Client: I have a 73-residue minibinder for DarP, the dual-action ribosomal maturation protein from Burkholderiales.

The starting design is: MDIDELKEIYRKLKQRFARRSGDREKQKYLEPFLKAVADEMRAFKYSKNPARKQIRIESIEEILKLIREIEEQ

The target is: MSPRRPSVPLEQEPDAEVDDGVDENGYSRPSKSQLKRESHELQELGEALLELPANRVDDLDLSDRLREVIADAHRVKTHEGRRRQLQLLGKLMRGIDPQPIREAVASFRLGHARNALALHQVEVWRSDLIANDSAITRWIGQYPQSDVQQLRQLLRAARRDVQPDAAPGLAQRQQRAYRELFQWLRAVLEAESNDEEEQSHERDNRDDEIND

A model of the two together, with the target as the first chain:
Amino acid sequence: MSPRRPSVPLEQEPDAEVDDGVDENGYSRPSKSQLKRESHELQELGEALLELPANRVDDLDLSDRLREVIADAHRVKTHEGRRRQLQLLGKLMRGIDPQPIREAVASFRLGHARNALALHQVEVWRSDLIANDSAITRWIGQYPQSDVQQLRQLLRAARRDVQPDAAPGLAQRQQRAYRELFQWLRAVLEAESNDEEEQSHERDNRDDEIND
Amino acid sequence: MDIDELKEIYRKLKQRFARRSGDREKQKYLEPFLKAVADEMRAFKYSKNPARKQIRIESIEEILKLIREIEEQ
Repeated sequence: MSPRRPSVPLEQEPDAEVDDGVDENGYSRPSKSQLKRESHELQELGEALLELPANRVDDLDLSDRLREVIADAHRVKTHEGRRRQLQLLGKLMRGIDPQPIREAVASFRLGHARNALALHQVEVWRSDLIANDSAITRWIGQYPQSDVQQLRQLLRAARRDVQPDAAPGLAQRQQRAYRELFQWLRAVLEAESNDEEEQSHERDNRDDEIND
Repeated sequence: MDIDELKEIYRKLKQRFARRSGDREKQKYLEPFLKAVADEMRAFKYSKNPARKQIRIESIEEILKLIREIEEQ
């Protein structure tokens, strides 16, 4: 449900008796507050739709007209042009069922949040491992299948002191080791995540049949 | 859990985040998860398919569990 107008331009009729949410025949209808809220939610959904990666948009069953407006919105370089395209997008979305778009946006944002968390966890582990040998013990406890000898080699390289009179390439070498440690840690954490995802996918595959 | 229980847990989380005591870096990091919960609840609200409604509930439960685990670190 998407009201056509923002709440501010809406003019109340002169008789003023229709604010109880019931029409003159006694049937329930949405209040002005409810219509404004639903219109705002649909505009936000349109903005979220523009933020989806192209592959996620391709998976949606959108009309050619909607796809054109999305493409035009990405091409426009002015703030005025973008605002106009967002308004047009919102108008077109009032004529469709937005539920598949809501589900796609929710799925994408959850995945984005999980990726951000995973990267943060790698950063925390890297910092802790460089700073403190007790973190190595914690790591071994949580990831006993990981290659601890490789971890120690990467840590030694990342921890190496920079001598005050060192050759010009020494800082670059420490940055490389620091990045290599990050990538190694990330690979271990991703392997654990994939194992959990495989168990979840096995259950989800049984439930993936389309009945709607 | 049903959706009303999940909404109450979410409401309490939002109140904790509105308080500015504690770890601001952690709160900034968790805000995308709160937004993901809101998106899932909106998808639940408008879903007409019971199986899809259940998927939304399970997703919300997972996100709230992740938030709790991060807060306890």

How does the binder sit?

Consultant: Every structure and outcome here is a model's prediction, and none comes from an experiment. The binder lays its second and third helices against the target. On helix 2, Y29 rests against target L117 and H120, and F33 against target A113, R114 and L117. Binder D39 forms a salt bridge with target R109, and binder Y46 hydrogen-bonds to target E41. On helix 3, I63 and I70 cover target L110 and L117, while R52 and E62 pair with target E103 and R114. This design is the parent until a candidate improves on it.

Client: The first candidate carries F33L, A36V, D39H and E40D. Besides the F33 and D39 contacts, A36 grazes target R109 and L110, and E40 leans on target A106. What happens?

Consultant: Computed binding drops sharply, with no reliable pose. Losing an aromatic ring and a salt bridge could both matter, but the four replacements cannot be judged separately.

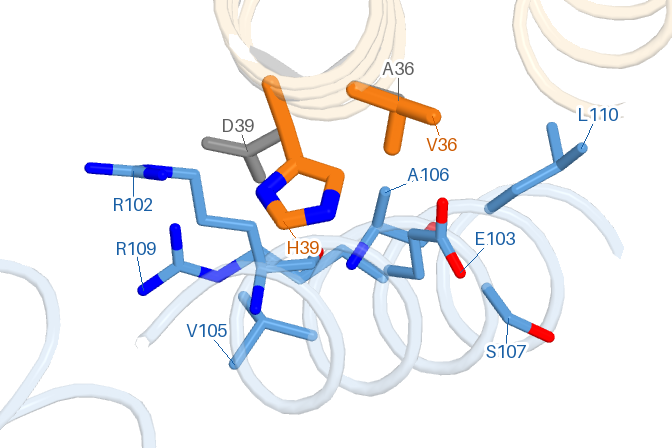
D39H and A36V are laid onto the parent's pose near target A106, R109 and L110, with old side chains gray, new ones orange and target residues blue. These views use one predicted model apiece and draw its polar contacts as dashes; the text follows the consensus of the predictions, so the two can differ.

Client: What about K35L, A43G, L66V and I70V? K35 touches target R109, A43's backbone hydrogen-bonds to target Q99, I70 meets target L117, and L66 has no lasting contact.

Consultant: The set is predicted to be harmful, and the binder's placement becomes uncertain. Glycine may loosen helix 2, and the valines may weaken helix 3, since both are poor helix formers.

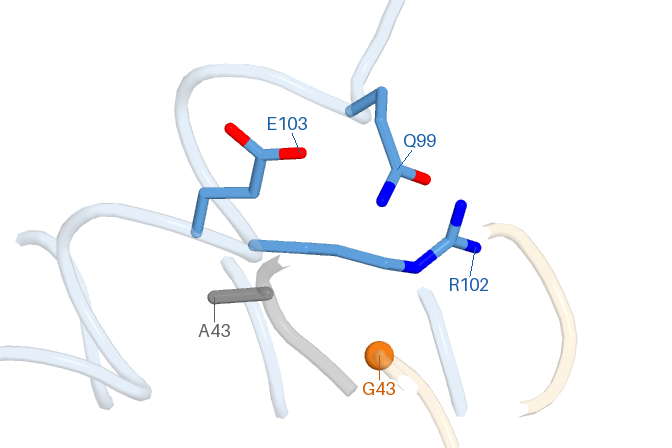
A43G is shown with target Q99, R102 and E103.

Client: Suppose we take D39Y with E40K? Both acids touch target A106, and D39 also pairs with target R109.

Consultant: Predicted affinity is far lower, and no dependable pose emerges. Removing two negative charges and adding a positive one probably suits the surroundings of target R109 poorly.

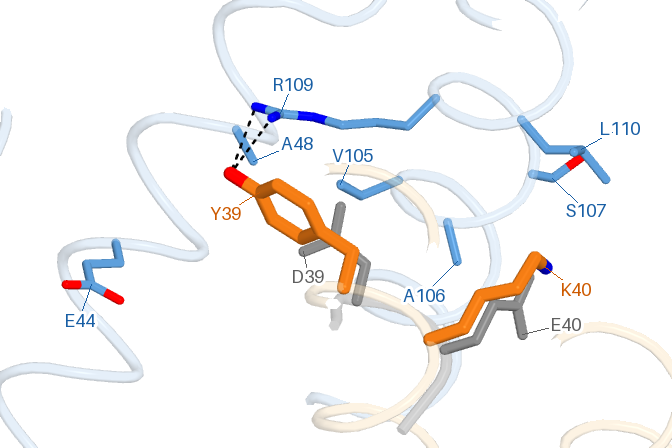
D39Y and E40K appear beside target A106, R109 and L110.

Client: And Y46N alone? The tyrosine hydrogen-bonds to target E41 and lies against target R102.

Consultant: It is predicted to impair binding. There is no trustworthy pose to inspect, but asparagine may be too short to reach target E41 and too small to cover target R102 as a ring does.

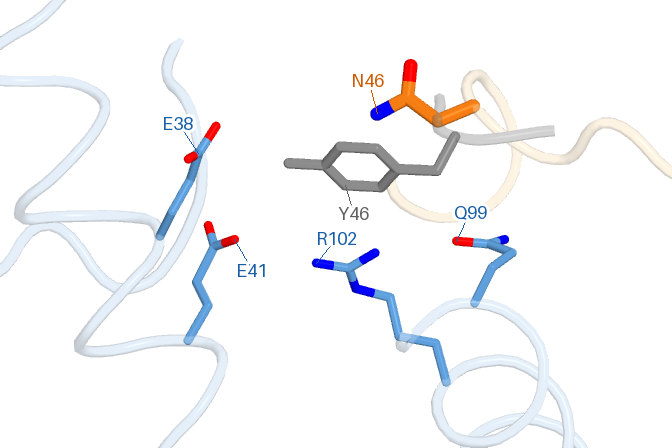
Y46N is shown among target E38, E41, Q99 and R102.

Client: How does I63Y fare, where the isoleucine sits against target L110?

Consultant: It is strongly disfavored by the calculation, which cannot place the binder with confidence. A compact hydrocarbon suits a leucine partner, and tyrosine's bulk and hydroxyl probably do not fit this space.

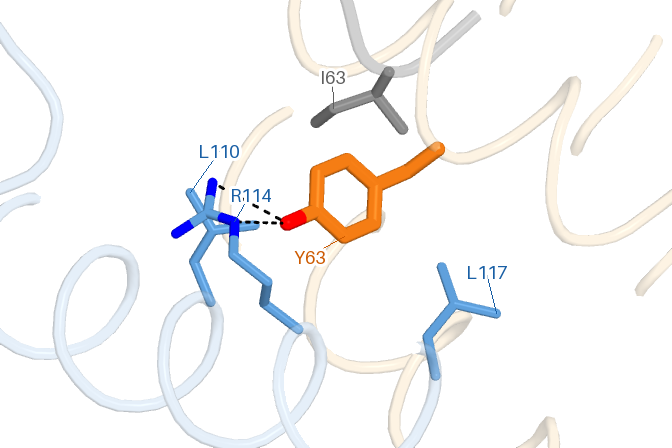
I63Y appears with target L110, R114 and L117.

Client: What of P32R with E40I? P32 just brushes target A113, and E40 rests on target A106.

Consultant: Computed binding goes down steeply, without a settled pose, so the starting design remains the parent. The pair makes the binder more positive near an arginine-bearing target helix, which may be the trouble, though shape could matter too.

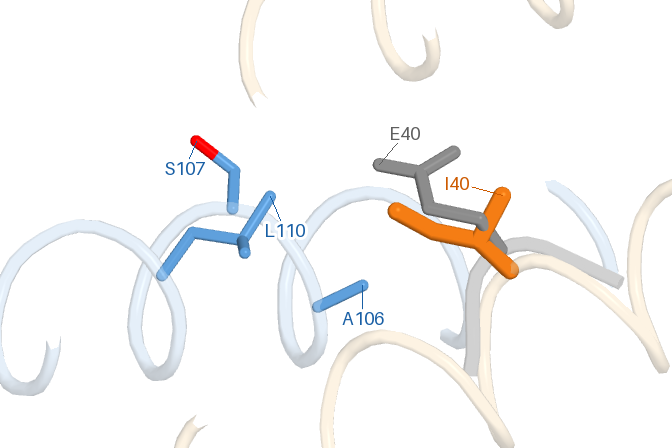
E40I is shown near target A106, S107 and L110.

Client: What does Y29V do? That tyrosine lies against target L117 and H120.

Consultant: Predicted affinity is much higher, and this candidate becomes the parent. Valine keeps both partners. Elsewhere, binder P32 settles onto target A113, and binder F33 and A36 onto target L110, while binder E40 eases away from target A106. The smaller side chain seems to let helix 2 seat more closely along this hydrophobic strip.

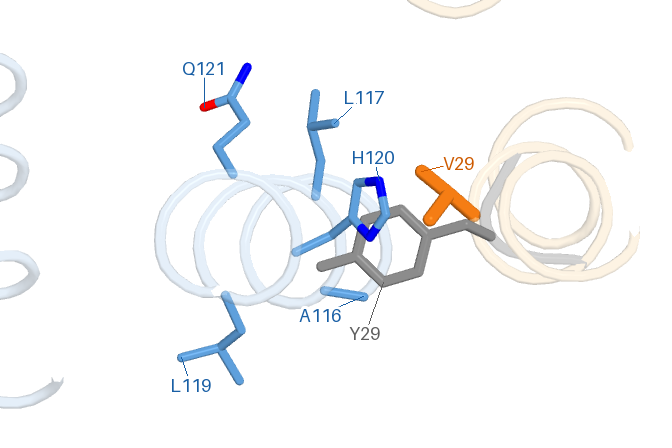
Y29V appears with target A116, L117 and H120.

Client: With V29 in place, what about Y46T and L66D? Y46 still engages target E41 and R102, and L66 only skims target R114.

Consultant: The pair is predicted to be very harmful. T46 touches target R102 and hydrogen-bonds to it and to target Q99, but loses target E41. D66 gains a salt bridge with target R114. These polar contacts apparently cannot make up for losing the ring, or for putting a charge where leucine may support the binder's fold.

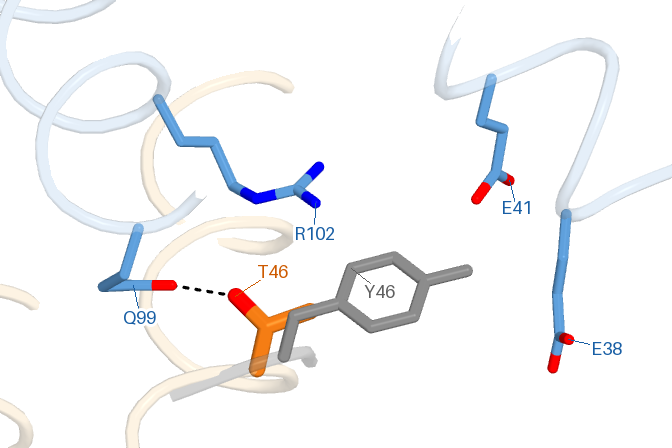
Y46T is shown with target E41, Q99 and R102.

Client: And R52H, at the arginine that forms a salt bridge with target E103?

Consultant: It is predicted to be harmless, with no gain, so the parent stays. Histidine hardly reaches target E103, suggesting that this bridge contributes little.

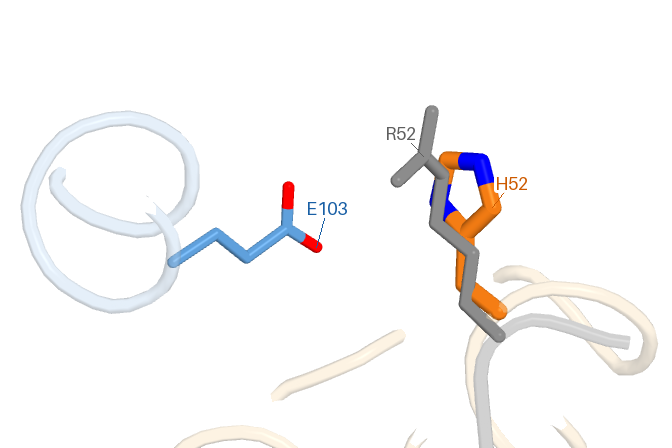
R52H appears beside target E103.

Client: How about E40Y with A43L? E40 now only grazes target A106, and A43 has its backbone hydrogen bond to target Q99.

Consultant: Computed binding goes up, and both replacements join the parent. Y40 covers target A106 and L110. L43 keeps the backbone bond and nestles against target R102, E103 and A106. The pose shifts, adding salt bridges from binder R56 to target E103 and from binder E62 to target R203. The larger side chains probably fill space around the target's small A106, though neither can take the credit alone.

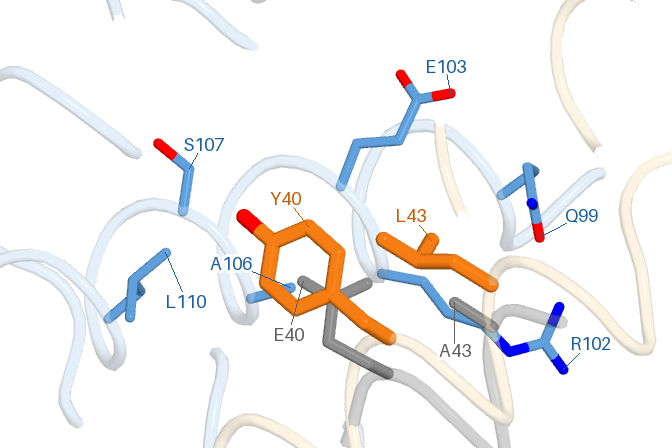
A43L and E40Y are shown with target R102, E103, A106 and L110.

Client: What follows from E25G and Y46H? E25 lightly touches target H120, and Y46 retains its contacts with target E41 and R102.

Consultant: Predicted affinity is about the same, and neither is kept. G25 has no stable target contact. H46 lies against target R102 and hydrogen-bonds to it and to target E41, so it appears to do tyrosine's job.

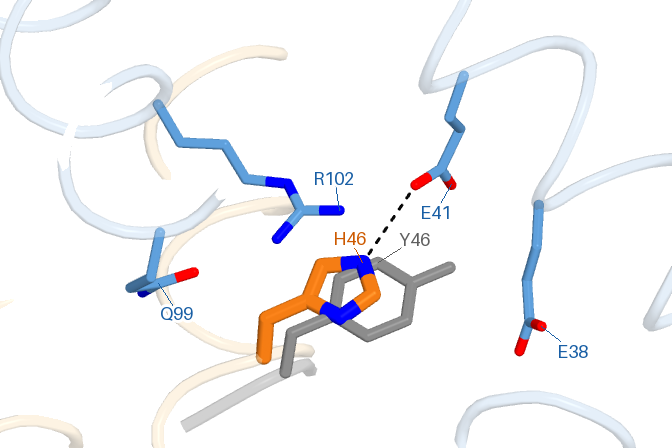
Y46H appears among target E38, E41, Q99 and R102.

Client: And Y46H by itself, starting from those same tyrosine contacts?

Consultant: Computed binding is essentially unchanged, and the parent keeps Y46. Here histidine touches and hydrogen-bonds to target R102 but lacks the bond to target E41. Taken with the asparagine and threonine candidates, this suggests that a flat ring against the arginine matters more than that bond.

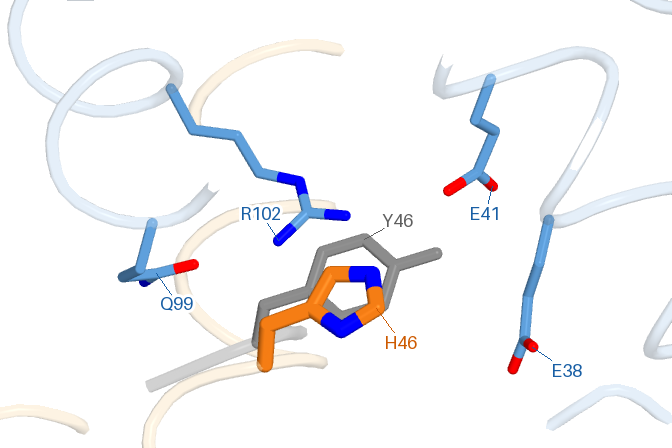
Y46H alone is shown with target E41, Q99 and R102.

Client: What about K65A, at a helix 3 lysine with no persistent target contact?

Consultant: The calculation is indifferent, and the parent stands. Alanine finds no partner either, as expected for a position outside the interface.

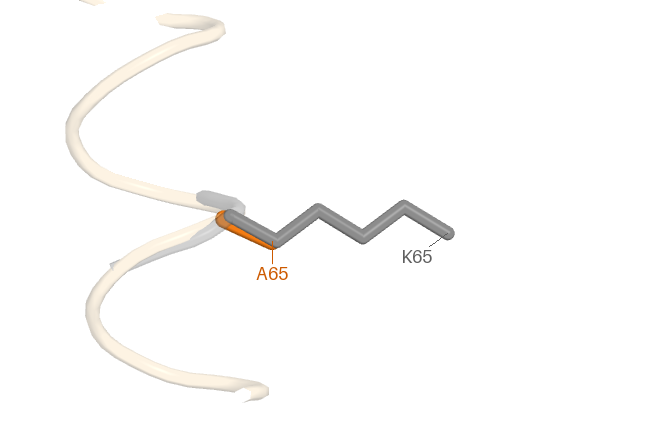
K65A is shown with no target residue near enough to draw.

Client: Another candidate combines D39G, L43V, I55L and E62R. D39 pairs with target R109, and L43 sits against target R102, E103 and A106. I55 touches target R206 and D207, and E62 bridges target R114 and R203. How does it do?

Consultant: It is predicted to impair binding severely, leaving no credible pose. E62R puts a positive charge where two target arginines had an acidic partner, and D39G removes another arginine's partner. Those are plausible causes, although altered packing at binder positions 43 and 55 may contribute.

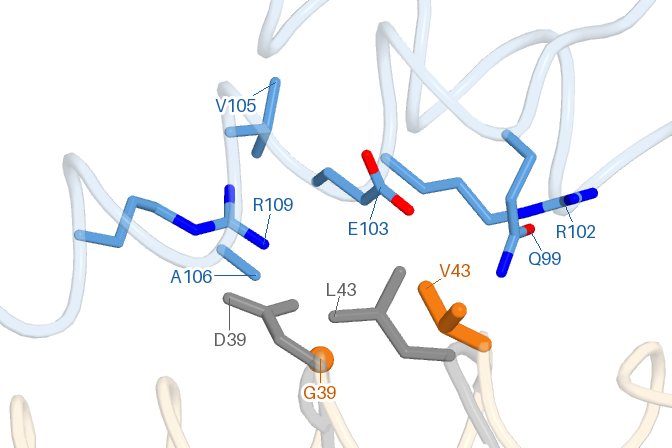
L43V and D39G are laid onto the parent's pose near target R102, E103, A106 and R109.

Client: Suppose that same leucine changes by L43M, together with I70T, where isoleucine rests on target L117?

Consultant: Predicted affinity holds about level, and the parent is retained. M43 contacts target R102 and E103 but gives up target A106 and the bond to target Q99. T70 scarcely meets target L117, while binder L66 now lies against it, perhaps compensating. Binder K45 also comes near the like-charged target R37.

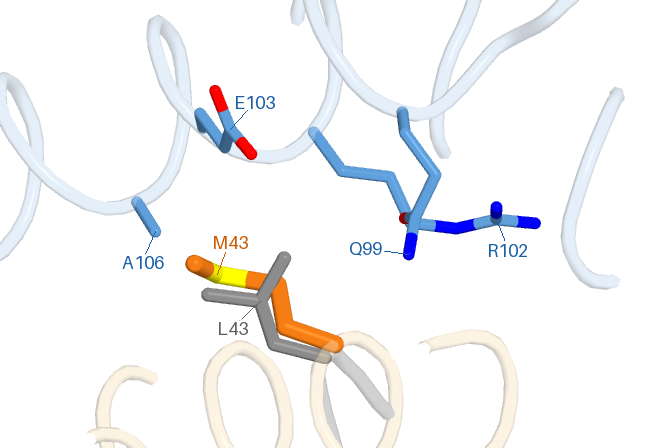
L43M appears with target Q99, R102, E103 and A106.

Client: What about P32D, V37A, R42M and Q73M? P32 touches target A113, and R42 touches target E41 while lying close to target R109. V37 and Q73 have no regular target partners.

Consultant: The set is predicted to be helpful, and all four pass into the parent. D32 keeps target A113, M42 keeps target E41, and A37 stays out of contact. M73, at the binder's end, now lies against target H120 and Q121. Binder V29 adds target A116, and binder N49 hydrogen-bonds to target D212. Both the extra packing and relief of repulsion from target R109 could help, but no candidate separates them.

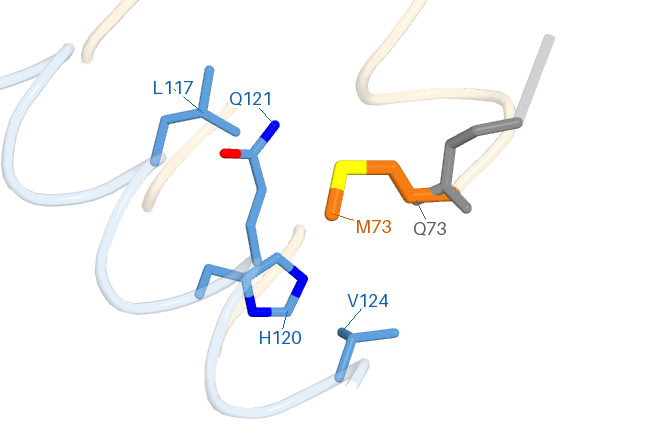
Q73M is shown with target L117, H120, Q121 and V124.

Client: And A36V with Y40L? Both current residues touch target L110, and Y40 also covers target A106.

Consultant: The pair is heavily disfavored by the calculation and is dropped. The binder adopts a different pose in which neither new residue holds a target contact. Branched valine may crowd a gap suited to alanine, or leucine may fail to replace the broad tyrosine ring.

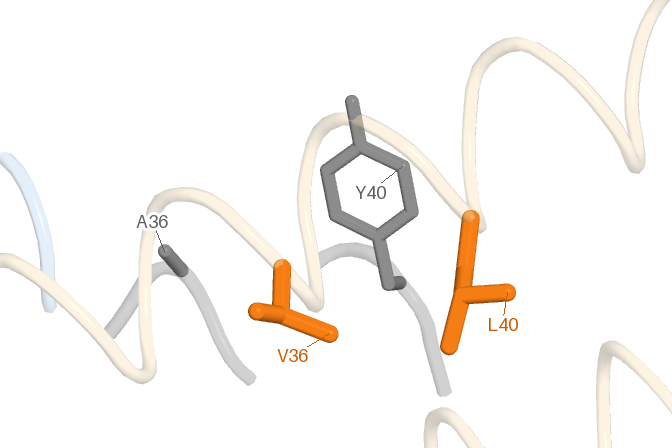
Y40L and A36V are shown with the parent laid onto the new pose and no target residue near enough to draw.

Client: Which design comes out best overall?

Consultant: The one carrying Y29V, P32D, V37A, E40Y, R42M, A43L and Q73M. Its predicted affinity is far higher than the starting design's, and its interface is modelled with confidence.

Its sequence is: MDIDELKEIYRKLKQRFARRSGDREKQKVLEDFLKAAADYMMLFKYSKNPARKQIRIESIEEILKLIREIEEM

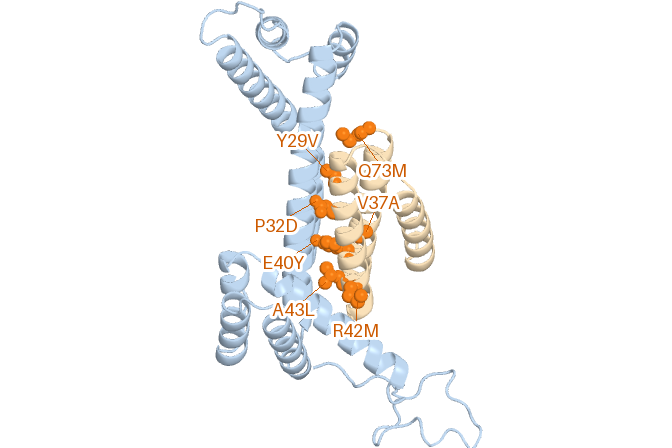
The whole final complex has the target in pale blue and the binder in pale orange, with side chains that differ from the start as orange spheres.

Client: So what does this target want from a binder?

Consultant: The predictions favor close hydrophobic cover along target A106, L110, A113 and L117. The binder supplies compact V29, aromatic F33, small A36, the larger Y40 and L43, and aliphatic I63, with M73 extending the cover to target H120 and Q121. Valine at 29 and isoleucine at 63 each beat tyrosine in a single replacement; the evidence for the others comes from combinations.

Around that strip, the calculation favors acids at binder positions 39 and 62, facing target R109, R114 and R203, and a tyrosine or histidine ring at binder position 46 against target R102. Helix 3 also meets the target's tail, including R206, D207 and I210, though no single replacement probes those contacts in the final pose. Binder positions 52 and 65 tolerate the replacements tried in earlier parents, as do 43 and 70 with L43M and I70T together.

The predictions argue against tyrosine at binder positions 29 and 63 and a short polar side chain at 46. With less certainty about the individual cause, they also disfavor removing or reversing the charges that face the target's arginines, putting glycine at binder position 39 or 43, and enlarging binder A36 to valine.